# A nanobody on a bacterial M15A peptidase, residue by residue

Target, Peptidase M15A from Bacteria: MNLSLNFSTDELETSQTAIRAGRPNKIPTHLLPNAKHLAQTILQPLRDYVMRPVFVTSGFRSGWLNRKVGGSPASAHVLALAADLVVTGMTPMQVCDLIDRIDLPYDQLIYEFGRWTHVSAAEPGKVPRRQKLTIGWRGNEVVTLAGFVPIIDGVIV

Starting binder, a nanobody: EVKLVESGGGLVQPGGSLRLSCAASGSIFSDGLSGWYRQTPGKQRDLVADIIGASITYYGDSVKGRFTISRDNTKNTVYLQMNSLKPEDTAVYYCYGLNASKVLYWGQGTQVTVSS

Predicted complex (target, then binder):
């Protein structure tokens, strides 16, 4: 099902864990409005601006999948409101800066481990928080900081 | 509980090859970030290579073109193929993985020694 010109339910549903388990990871009908909202207000405008591939490395996670990969029960991925993504030819920091600079209506925008951008939308009709975060490690611990902070080899600098 | 088990280290001559393996007891590697760090005595860990999902890879500058990271979807295993090995590649190589809640898992490390 197409959610926007360049994004479909298949792309948000893709999971190697689900494939290996032989179990479906399908966005339920009641969450399709959320998936459309994320794609139309954030993913598609980003794709239109960069004019290059935007790869969703993790999108929707069904309850069983989220538990299997160790995700939080409160994750926006479970609500079809979040995507982890990379953009061909751009660093994740550059992608975070771009999403913020072109004023896309994100709820959370997270620079994670120097390797991907996590972006979420607020539910349709709700005011987004526009929260900017960095997640990385310091020593052997995972830490979260406000704003976009440089990361080298997974380590917050 | 997730457990990471490395194998494939050893002694090799300069210009030789080794293949490191890291098997996980859970599904941590299939959709998440996983890869390899290395550490020499008295130095900080270097990120060697990592992979996200099926195909998004990163390589450190000193190993790019010589090392290849890959994932076996059927065995929950991440591989590091190391070709054209140099003495400066001598280190303990650690596998790591990150689950969807950002919990970090490390292997015990495997020694790679490149010496004539």
């Amino acid at each position: 099902m197409n959610l926007s010109l360049n994004f479909s339910t298949d792309e948000l549903e893709t999971s190697q864990t689900a494939i290996r388990a032989g179990r479906p990871n399908k966005i339920p009908t009641h969450l399709l409005p959320n998936a459309k909202h994320l794609a139309q207000t954030i993913l598609q405008p980003l794709r239109d601006y960069v004019m290059r591939p935007v790869f969703v490395t993790s999108g929707f996670r069904s309850g069983w999948l989220n538990r299997k990969v160790g995700g939080s029960p409160a994750s926006a991925h479970v609500l079809a409101l979040a995507a982890d993504l990379v953009v061909t030819g751009m660093t994740p920091m550059q992608v975070c800066d771009l999403i913020d600079r072109i004023d896309l209506p994100y709820d959370q925008l997270i620079y994670e481990f120097g390797r991907w951008t996590h972006v979420s939308a607020a539910e349709p009709g709700k005011v987004p928080r526009r929260q900017k975060l960095t997640i990385g490690w310091r020593g052997n611990e995972v830490v979260t900081l406000a704003g976009f902070v440089p990361i080298i080899d997974g380590v917050i600098v | 509980e997730v457990k990471l088990v490395e194998s494939g280290g050893g002694l090799v001559q300069p210009g030789g090859s080794l293949r490191l393996s890291c098997a996980a007891s859970g599904s941590i590697f299939s959709d998440g970030l996983s890869g390899w760090y290395r550490q020499t005595p008295g130095k900080q860990r270097d990120l060697v290579a990592d992979i996200i999902g099926a195909s998004i890879t990163y390589y450190g500058d000193s190993v790019k073109g010589r090392f290849t990271i890959s994932r076996d979807n059927t065995k929950n295993t991440v591989y590091l193929q190391m070709n054209s090995l140099k003495p400066e590649d001598t280190a303990v190589y650690y596998c790591y993985g990150l689950n969807a809640s950002k919990v970090l898992y490390w292997g015990q490390g495997t020694q790679v020694t490149v010496s004539s």

## The site

Every structure and every outcome here is computed, by a model that scores predicted interfaces; nothing has been measured. Numbering runs sequentially along each chain. Each mutant is compared with the reference, the best design so far, and replaces it only if predicted to be better.

In the starting pose, the binder's CDR1 lies along the target's S15–R20 segment, where D31 hydrogen-bonds to S15 and T17. CDR2 sits over a strand: D50 forms a salt bridge with target R115, I52 and Y58 pack on the same arginine, and I56 reaches target V86. CDR3 covers the rest. Its A100 and S101 pair backbone to backbone with target V69 and G70, K102 forms a salt bridge with target E112, L98 rests on target F113, and Y96 and L104 cover target W137.

## CDR2 over R115

The first mutant is A54Y/Y58F. I'd call A54Y/Y58F a predicted winner for binding the target, and it becomes the reference. Y54 now packs on target Q16, which A54 hardly reached, while F58 stays against target R115 as Y58 did. The larger side chain at 54 may help, but the two substitutions were not separated.

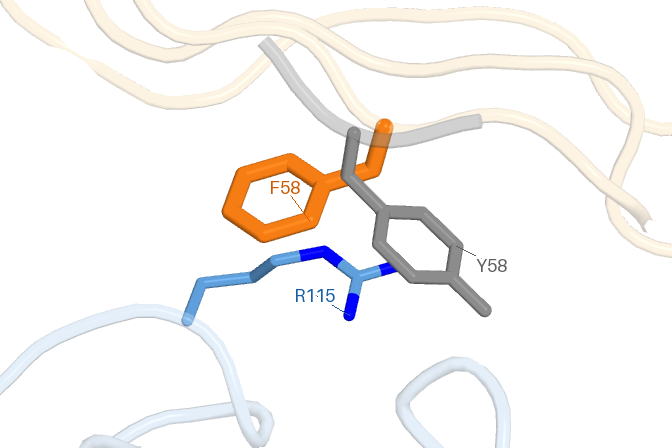
Close-up of Y58F, with the old side chain in gray, the new one in orange and target residue R115 in blue. Dashes in these pictures mark polar contacts in a single prediction; the discussion ignores those that don't recur across predictions.

Next comes D50Y/L98Q. Bearing these substitutions, the binder is predicted to bind the target far less strongly, so the reference stands. D50 had paired with target R115 and L98 had packed on target F113. The model settles on no reliable pose for the mutant, so its new contacts can't be read. Tyrosine has no charge to offer R115, which probably hurts, though L98Q may share the blame.

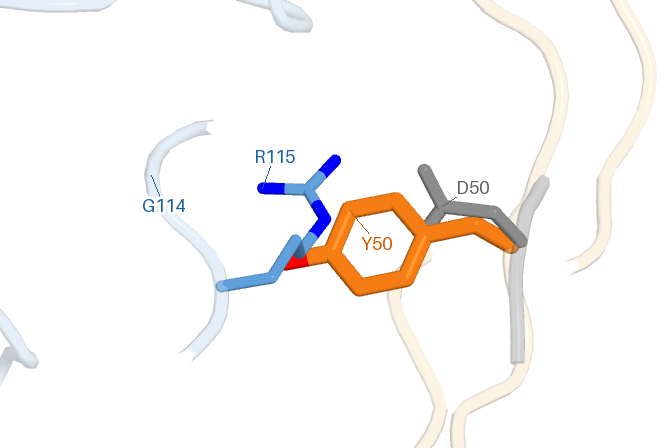
Close-up of D50Y, the variant laid onto the earlier design's pose, with target residues G114 and R115.

## From CDR1 across to W137

Here is the binder carrying S30M/F58I/L98T, which is predicted to underperform the reference by a wide margin; the reference is kept. S30 had packed on target Q16 and T17 and hydrogen-bonded to T17, F58 had covered target R115, and L98 had covered target F113. Again no pose is reliable. Threonine is smaller and more polar than leucine, a likely handicap against F113, but three changes came at once.

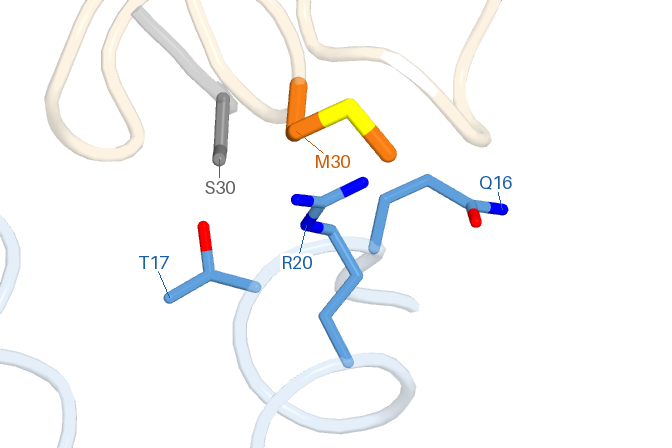
Close-up of S30M, with target residues Q16, T17 and R20.

With S30G/F58Y/L104R, the association of this binder with the target seems, by prediction, to improve, and this mutant becomes the reference. G30 gives up most of S30's contact with target Q16 and T17. Y58 keeps its packing on target R115 and adds a hydrogen bond to that residue's backbone. R104 packs on target W137, as L104 did; arginine's long side chain can plausibly cover an aromatic ring too. Which substitution matters most is unresolved.

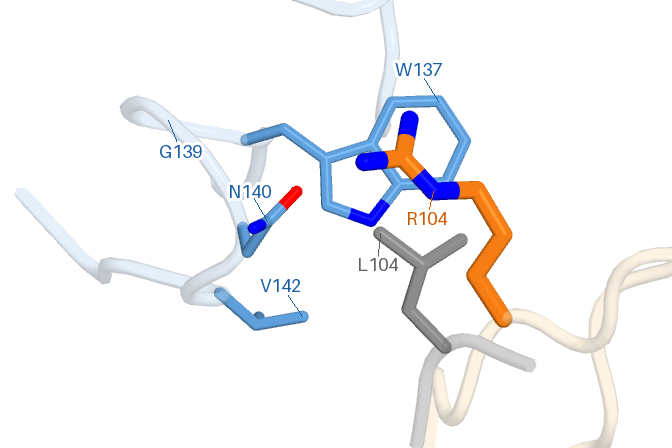
Close-up of L104R, with target residues W137, G139, N140 and V142.

In the G30S/D50S/I56L variant, predicted recognition of the target is far poorer than in the reference, which stays. D50 again loses its place opposite target R115, I56 had packed on target V86, and G30 had made only slight contact. No pose is trustworthy. Serine, like tyrosine before it, cannot supply the negative charge, and that is a reasonable suspect, though not an isolated one.

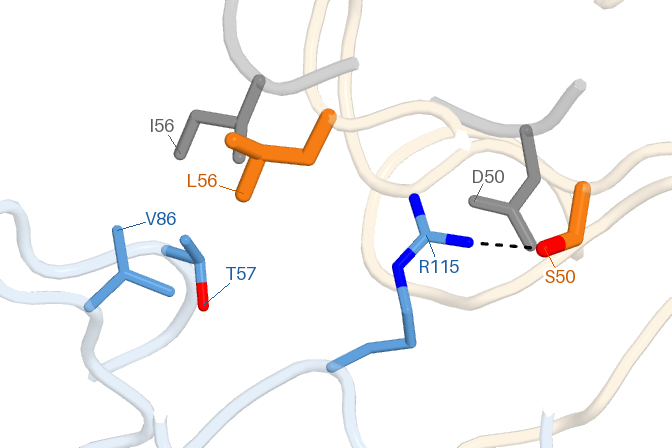
Close-up of I56L and D50S, with target residues T57, V86 and R115.

## The S15–T17 segment and the G70 loop

The next mutant is G30N/D31Y/S101R. I'd call it a clear predicted loser for binding the target, and the reference holds. N30 gains hydrogen bonds to target T17 and R20, and R101 keeps its bonds to target G70 while spreading over G71 and S72. Y31, however, leaves target S15 and Q16 for D84 and W116. The lost aspartate contacts may outweigh the gains, but the trio can't be untangled.

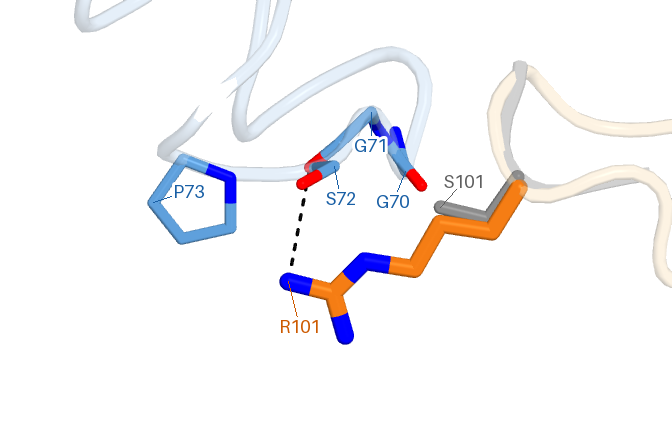
Close-up of S101R, with target residues G70, G71, S72 and P73.

Bearing Y58W/L98V/S101L, the binder is predicted to bind the target far less strongly; no change to the reference. S101 had hydrogen-bonded to target G70 and S72, and L101 keeps only a slight touch on G70. V98 loses target F113 but keeps W137, and W58 still packs on target R115 without the hydrogen bond. Leucine's side chain cannot hydrogen-bond, a likely part of the cost.

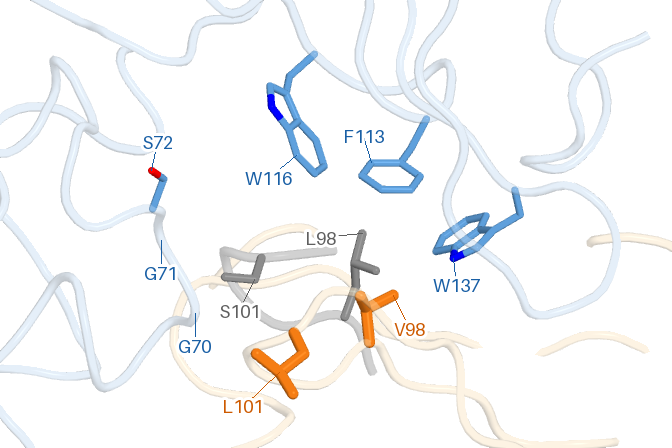
Close-up of S101L and L98V, with target residues G70, G71, S72, F113, W116 and W137.

Here is the binder carrying D31L alone, which is predicted to underperform the reference; it is not carried forward. D31 had hydrogen-bonded to target S15 and to the backbone of Q16. L31 packs on target W116 instead, and N73 loses its hydrogen bond to target Q16. A nonpolar side chain cannot replace the aspartate's polar contacts, which probably explains the drop.

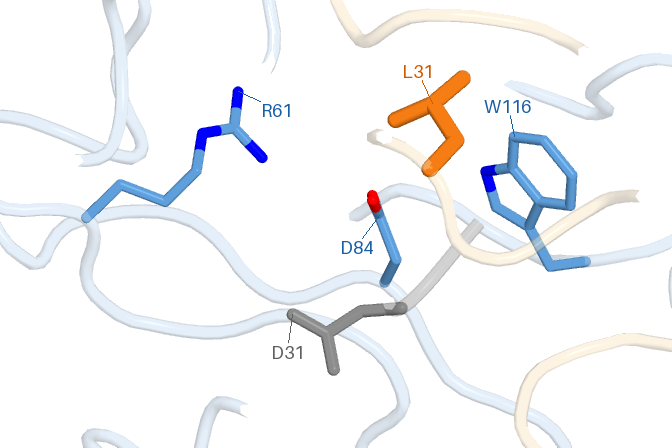
Close-up of D31L, the old binder laid onto the new pose, with target residues R61, D84 and W116.

## The tip of CDR2 and D31

With I52G/Y54K/Y58V, the association of this binder with the target seems, by prediction, to deteriorate sharply, so the reference remains. G52 loses the packing on target T57 and R115. K54 leaves target Q16 for a hydrogen bond to the backbone of V56, and V58 packs on R115 without the former hydrogen bond. New bonds from D31 and R104 do not compensate. Loss of nonpolar surface at 52 is a plausible cause, not a proven one.

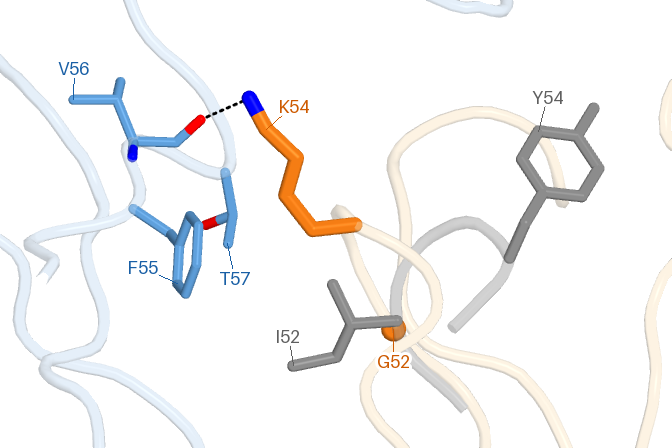
Close-up of Y54K and I52G, the old binder laid onto the new pose, with target residues F55, V56 and T57.

In the Y54L variant, predicted recognition of the target is improved over the reference, and L54 is carried forward. Leucine packs on target Q16 just as tyrosine did, so the contact at 54 itself explains little. Elsewhere, S27 gains a hydrogen bond to the backbone of target K68 and I52 reaches target W116; these may contribute.

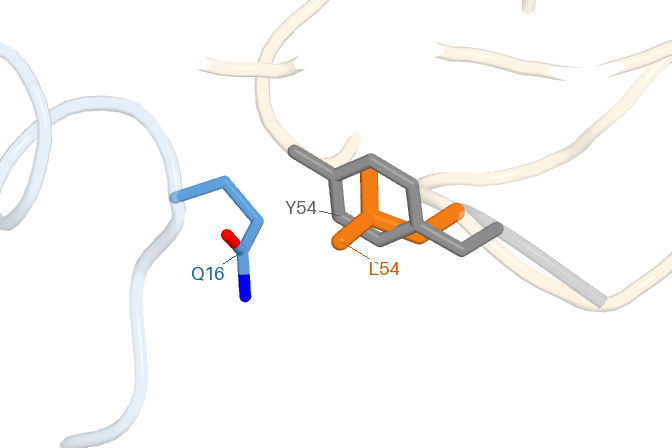
Close-up of Y54L, with target residue Q16.

Position 31 returns with D31Y, now alone. I'd call D31Y a predicted loser for binding the target, and the reference stays. Y31 packs on target S58, R61 and V69 and hydrogen-bonds to D84, yet it gives up target S15 and Q16, as L31 did. The aspartate's small, charged side chain seems to suit this spot better than a larger one, even one with many contacts.

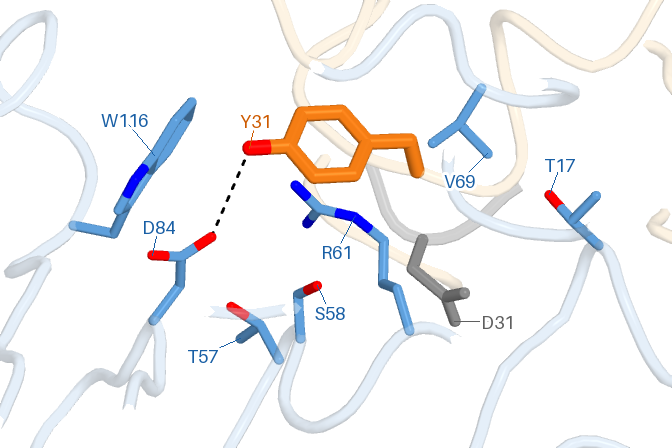
Close-up of D31Y, with target residues T17, T57, S58, R61, V69, D84 and W116.

## CDR3 and its neighbors

Bearing the N99S substitution, the binder is predicted to bind the target less strongly, and N99 is retained. N99 itself makes only slight contact with target V69 and G70. In the mutant, though, its neighbors A100 and S101 lose their backbone pairing with those two residues. N99 may help hold the loop in place, but the contacts don't show how.

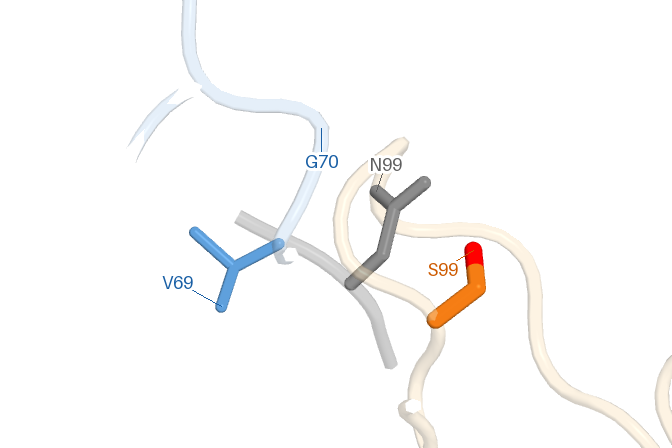
Close-up of N99S, with target residues V69 and G70.

Here is the binder carrying L54Y/Y58F/K102H, which is predicted to underperform the reference; it is set aside. Y54 and F58 keep their packing on target Q16 and R115. H102 replaces the salt bridge to target E112 with a hydrogen bond, and S27 and N73 lose hydrogen bonds to the target. Histidine carries less positive charge than lysine under most conditions, which may weaken the pairing with E112.

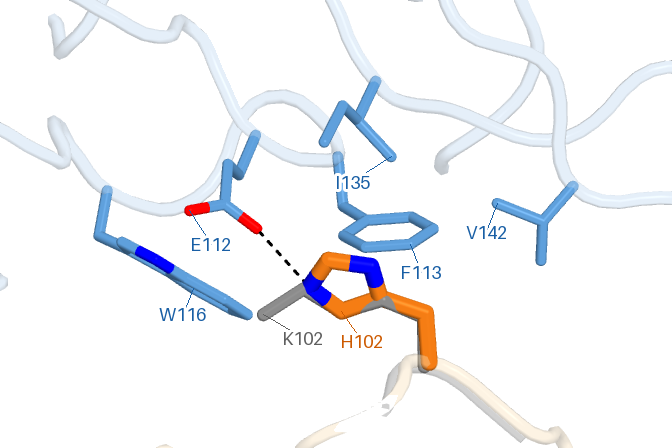
Close-up of K102H, with target residues E112, F113, W116, I135 and V142.

With S27R/G30R/Y58W, the association of this binder with the target seems, by prediction, to deteriorate badly; the reference is unchanged. S27 had contacted target K68, G30 had lightly met target Q16 and T17, and Y58 had packed on target R115. No reliable pose emerges. Two added arginines near the positively charged K68 and R20 of the target probably bring repulsion, though W58 changed too.

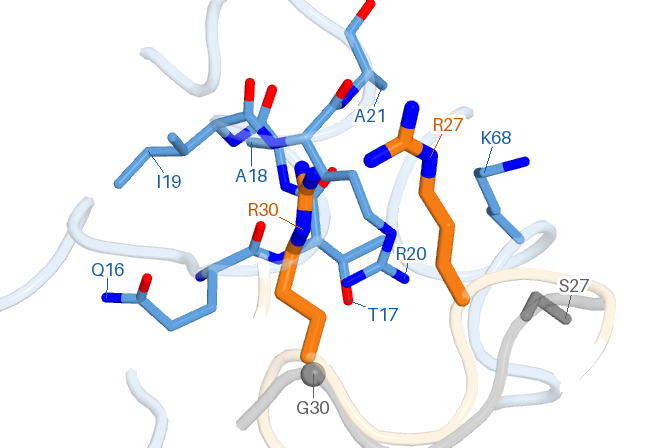
Close-up of G30R and S27R, the variant laid onto the earlier design's pose, with target residues Q16, T17, A18, I19, R20, A21 and K68.

In the S101Y variant, a single substitution, predicted recognition of the target is far poorer than in the reference, which keeps S101. The serine's hydrogen bonds to target G70 disappear, leaving Y101 with only a slight touch there. Tyrosine's bulk is the likely problem beside this glycine.

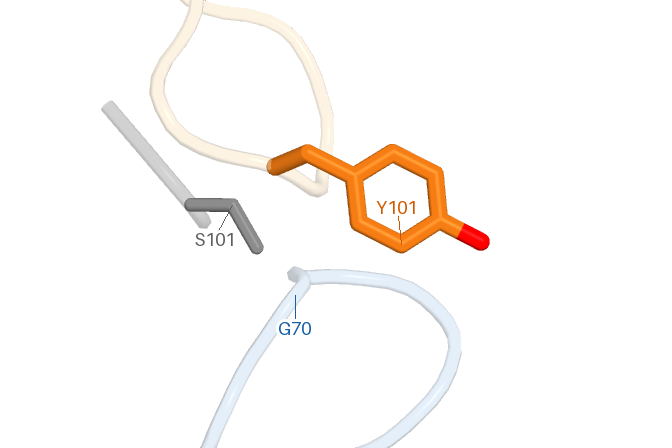
Close-up of S101Y, the old binder laid onto the new pose, with target residue G70.

The last mutant is L54Y/K102H. I'd call it a predicted loser for binding the target, and the reference survives. Y54 still packs on target Q16, and H102 again trades the salt bridge to target E112 for a hydrogen bond. Since Y54L alone was predicted to help, undoing it may account for some of the loss; the share due to K102H stays open.

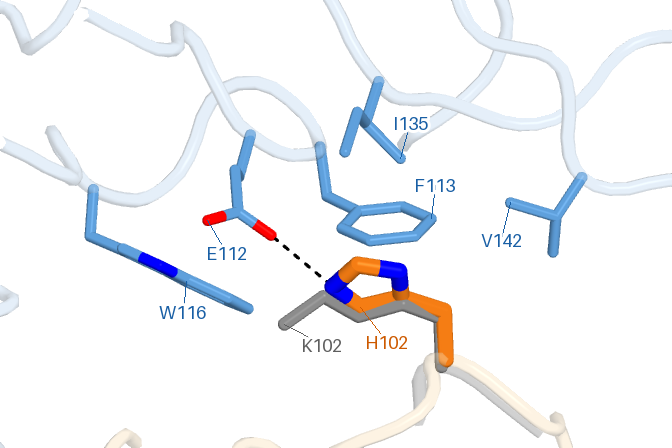
Close-up of K102H, with target residues E112, F113, W116, I135 and V142.

## What this target wants from a binder

The best design is therefore the Y54L mutant, which differs from the start by S30G, A54L and L104R and is predicted to bind far better: EVKLVESGGGLVQPGGSLRLSCAASGSIFGDGLSGWYRQTPGKQRDLVADIIGLSITYYGDSVKGRFTISRDNTKNTVYLQMNSLKPEDTAVYYCYGLNASKVRYWGQGTQVTVSS

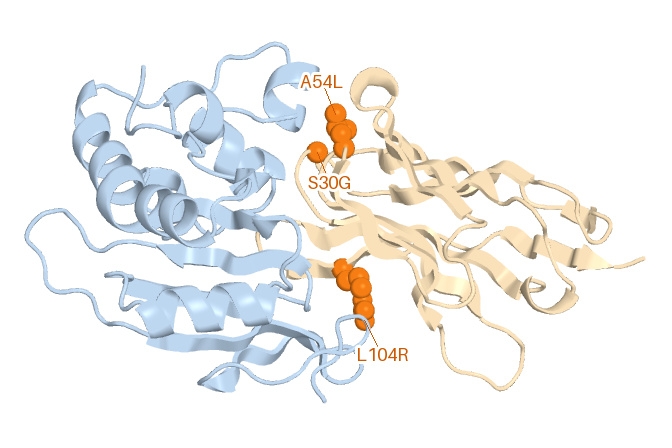
The whole final complex, with the target in pale blue, the binder in pale orange and the side chains that differ from the start as orange spheres.

The predictions favor keeping a small, negatively charged side chain at 31, facing target S15 and Q16; leucine and tyrosine each lowered the outcome on their own. They also favor a small, polar serine at 101, against target G70. Tyrosine there was costly alone, and leucine and arginine appeared only in losing combinations. N99 is worth keeping even though it touches little.

In CDR2, a nonpolar leucine at 54 is favored over tyrosine against target Q16. An acid at 50 to pair with target R115, and a nonpolar side chain at 52, look valuable, but they were only tested alongside other changes. At 58, tyrosine and phenylalanine both occur in improved designs, so the choice between them is open; tryptophan, valine and isoleucine appeared only in mutants that fell far behind.

In CDR3, the same caution applies to leucine at 98 against target F113 and W137, and to lysine at 102 facing target E112. Arginine at 104 and glycine at 30 arrived together in an improved design, so neither has earned separate credit. What to avoid, as far as the predictions go, is bulk beside G70, loss of the acid at 31 and, more tentatively, extra positive charge near the target's K68 and R20.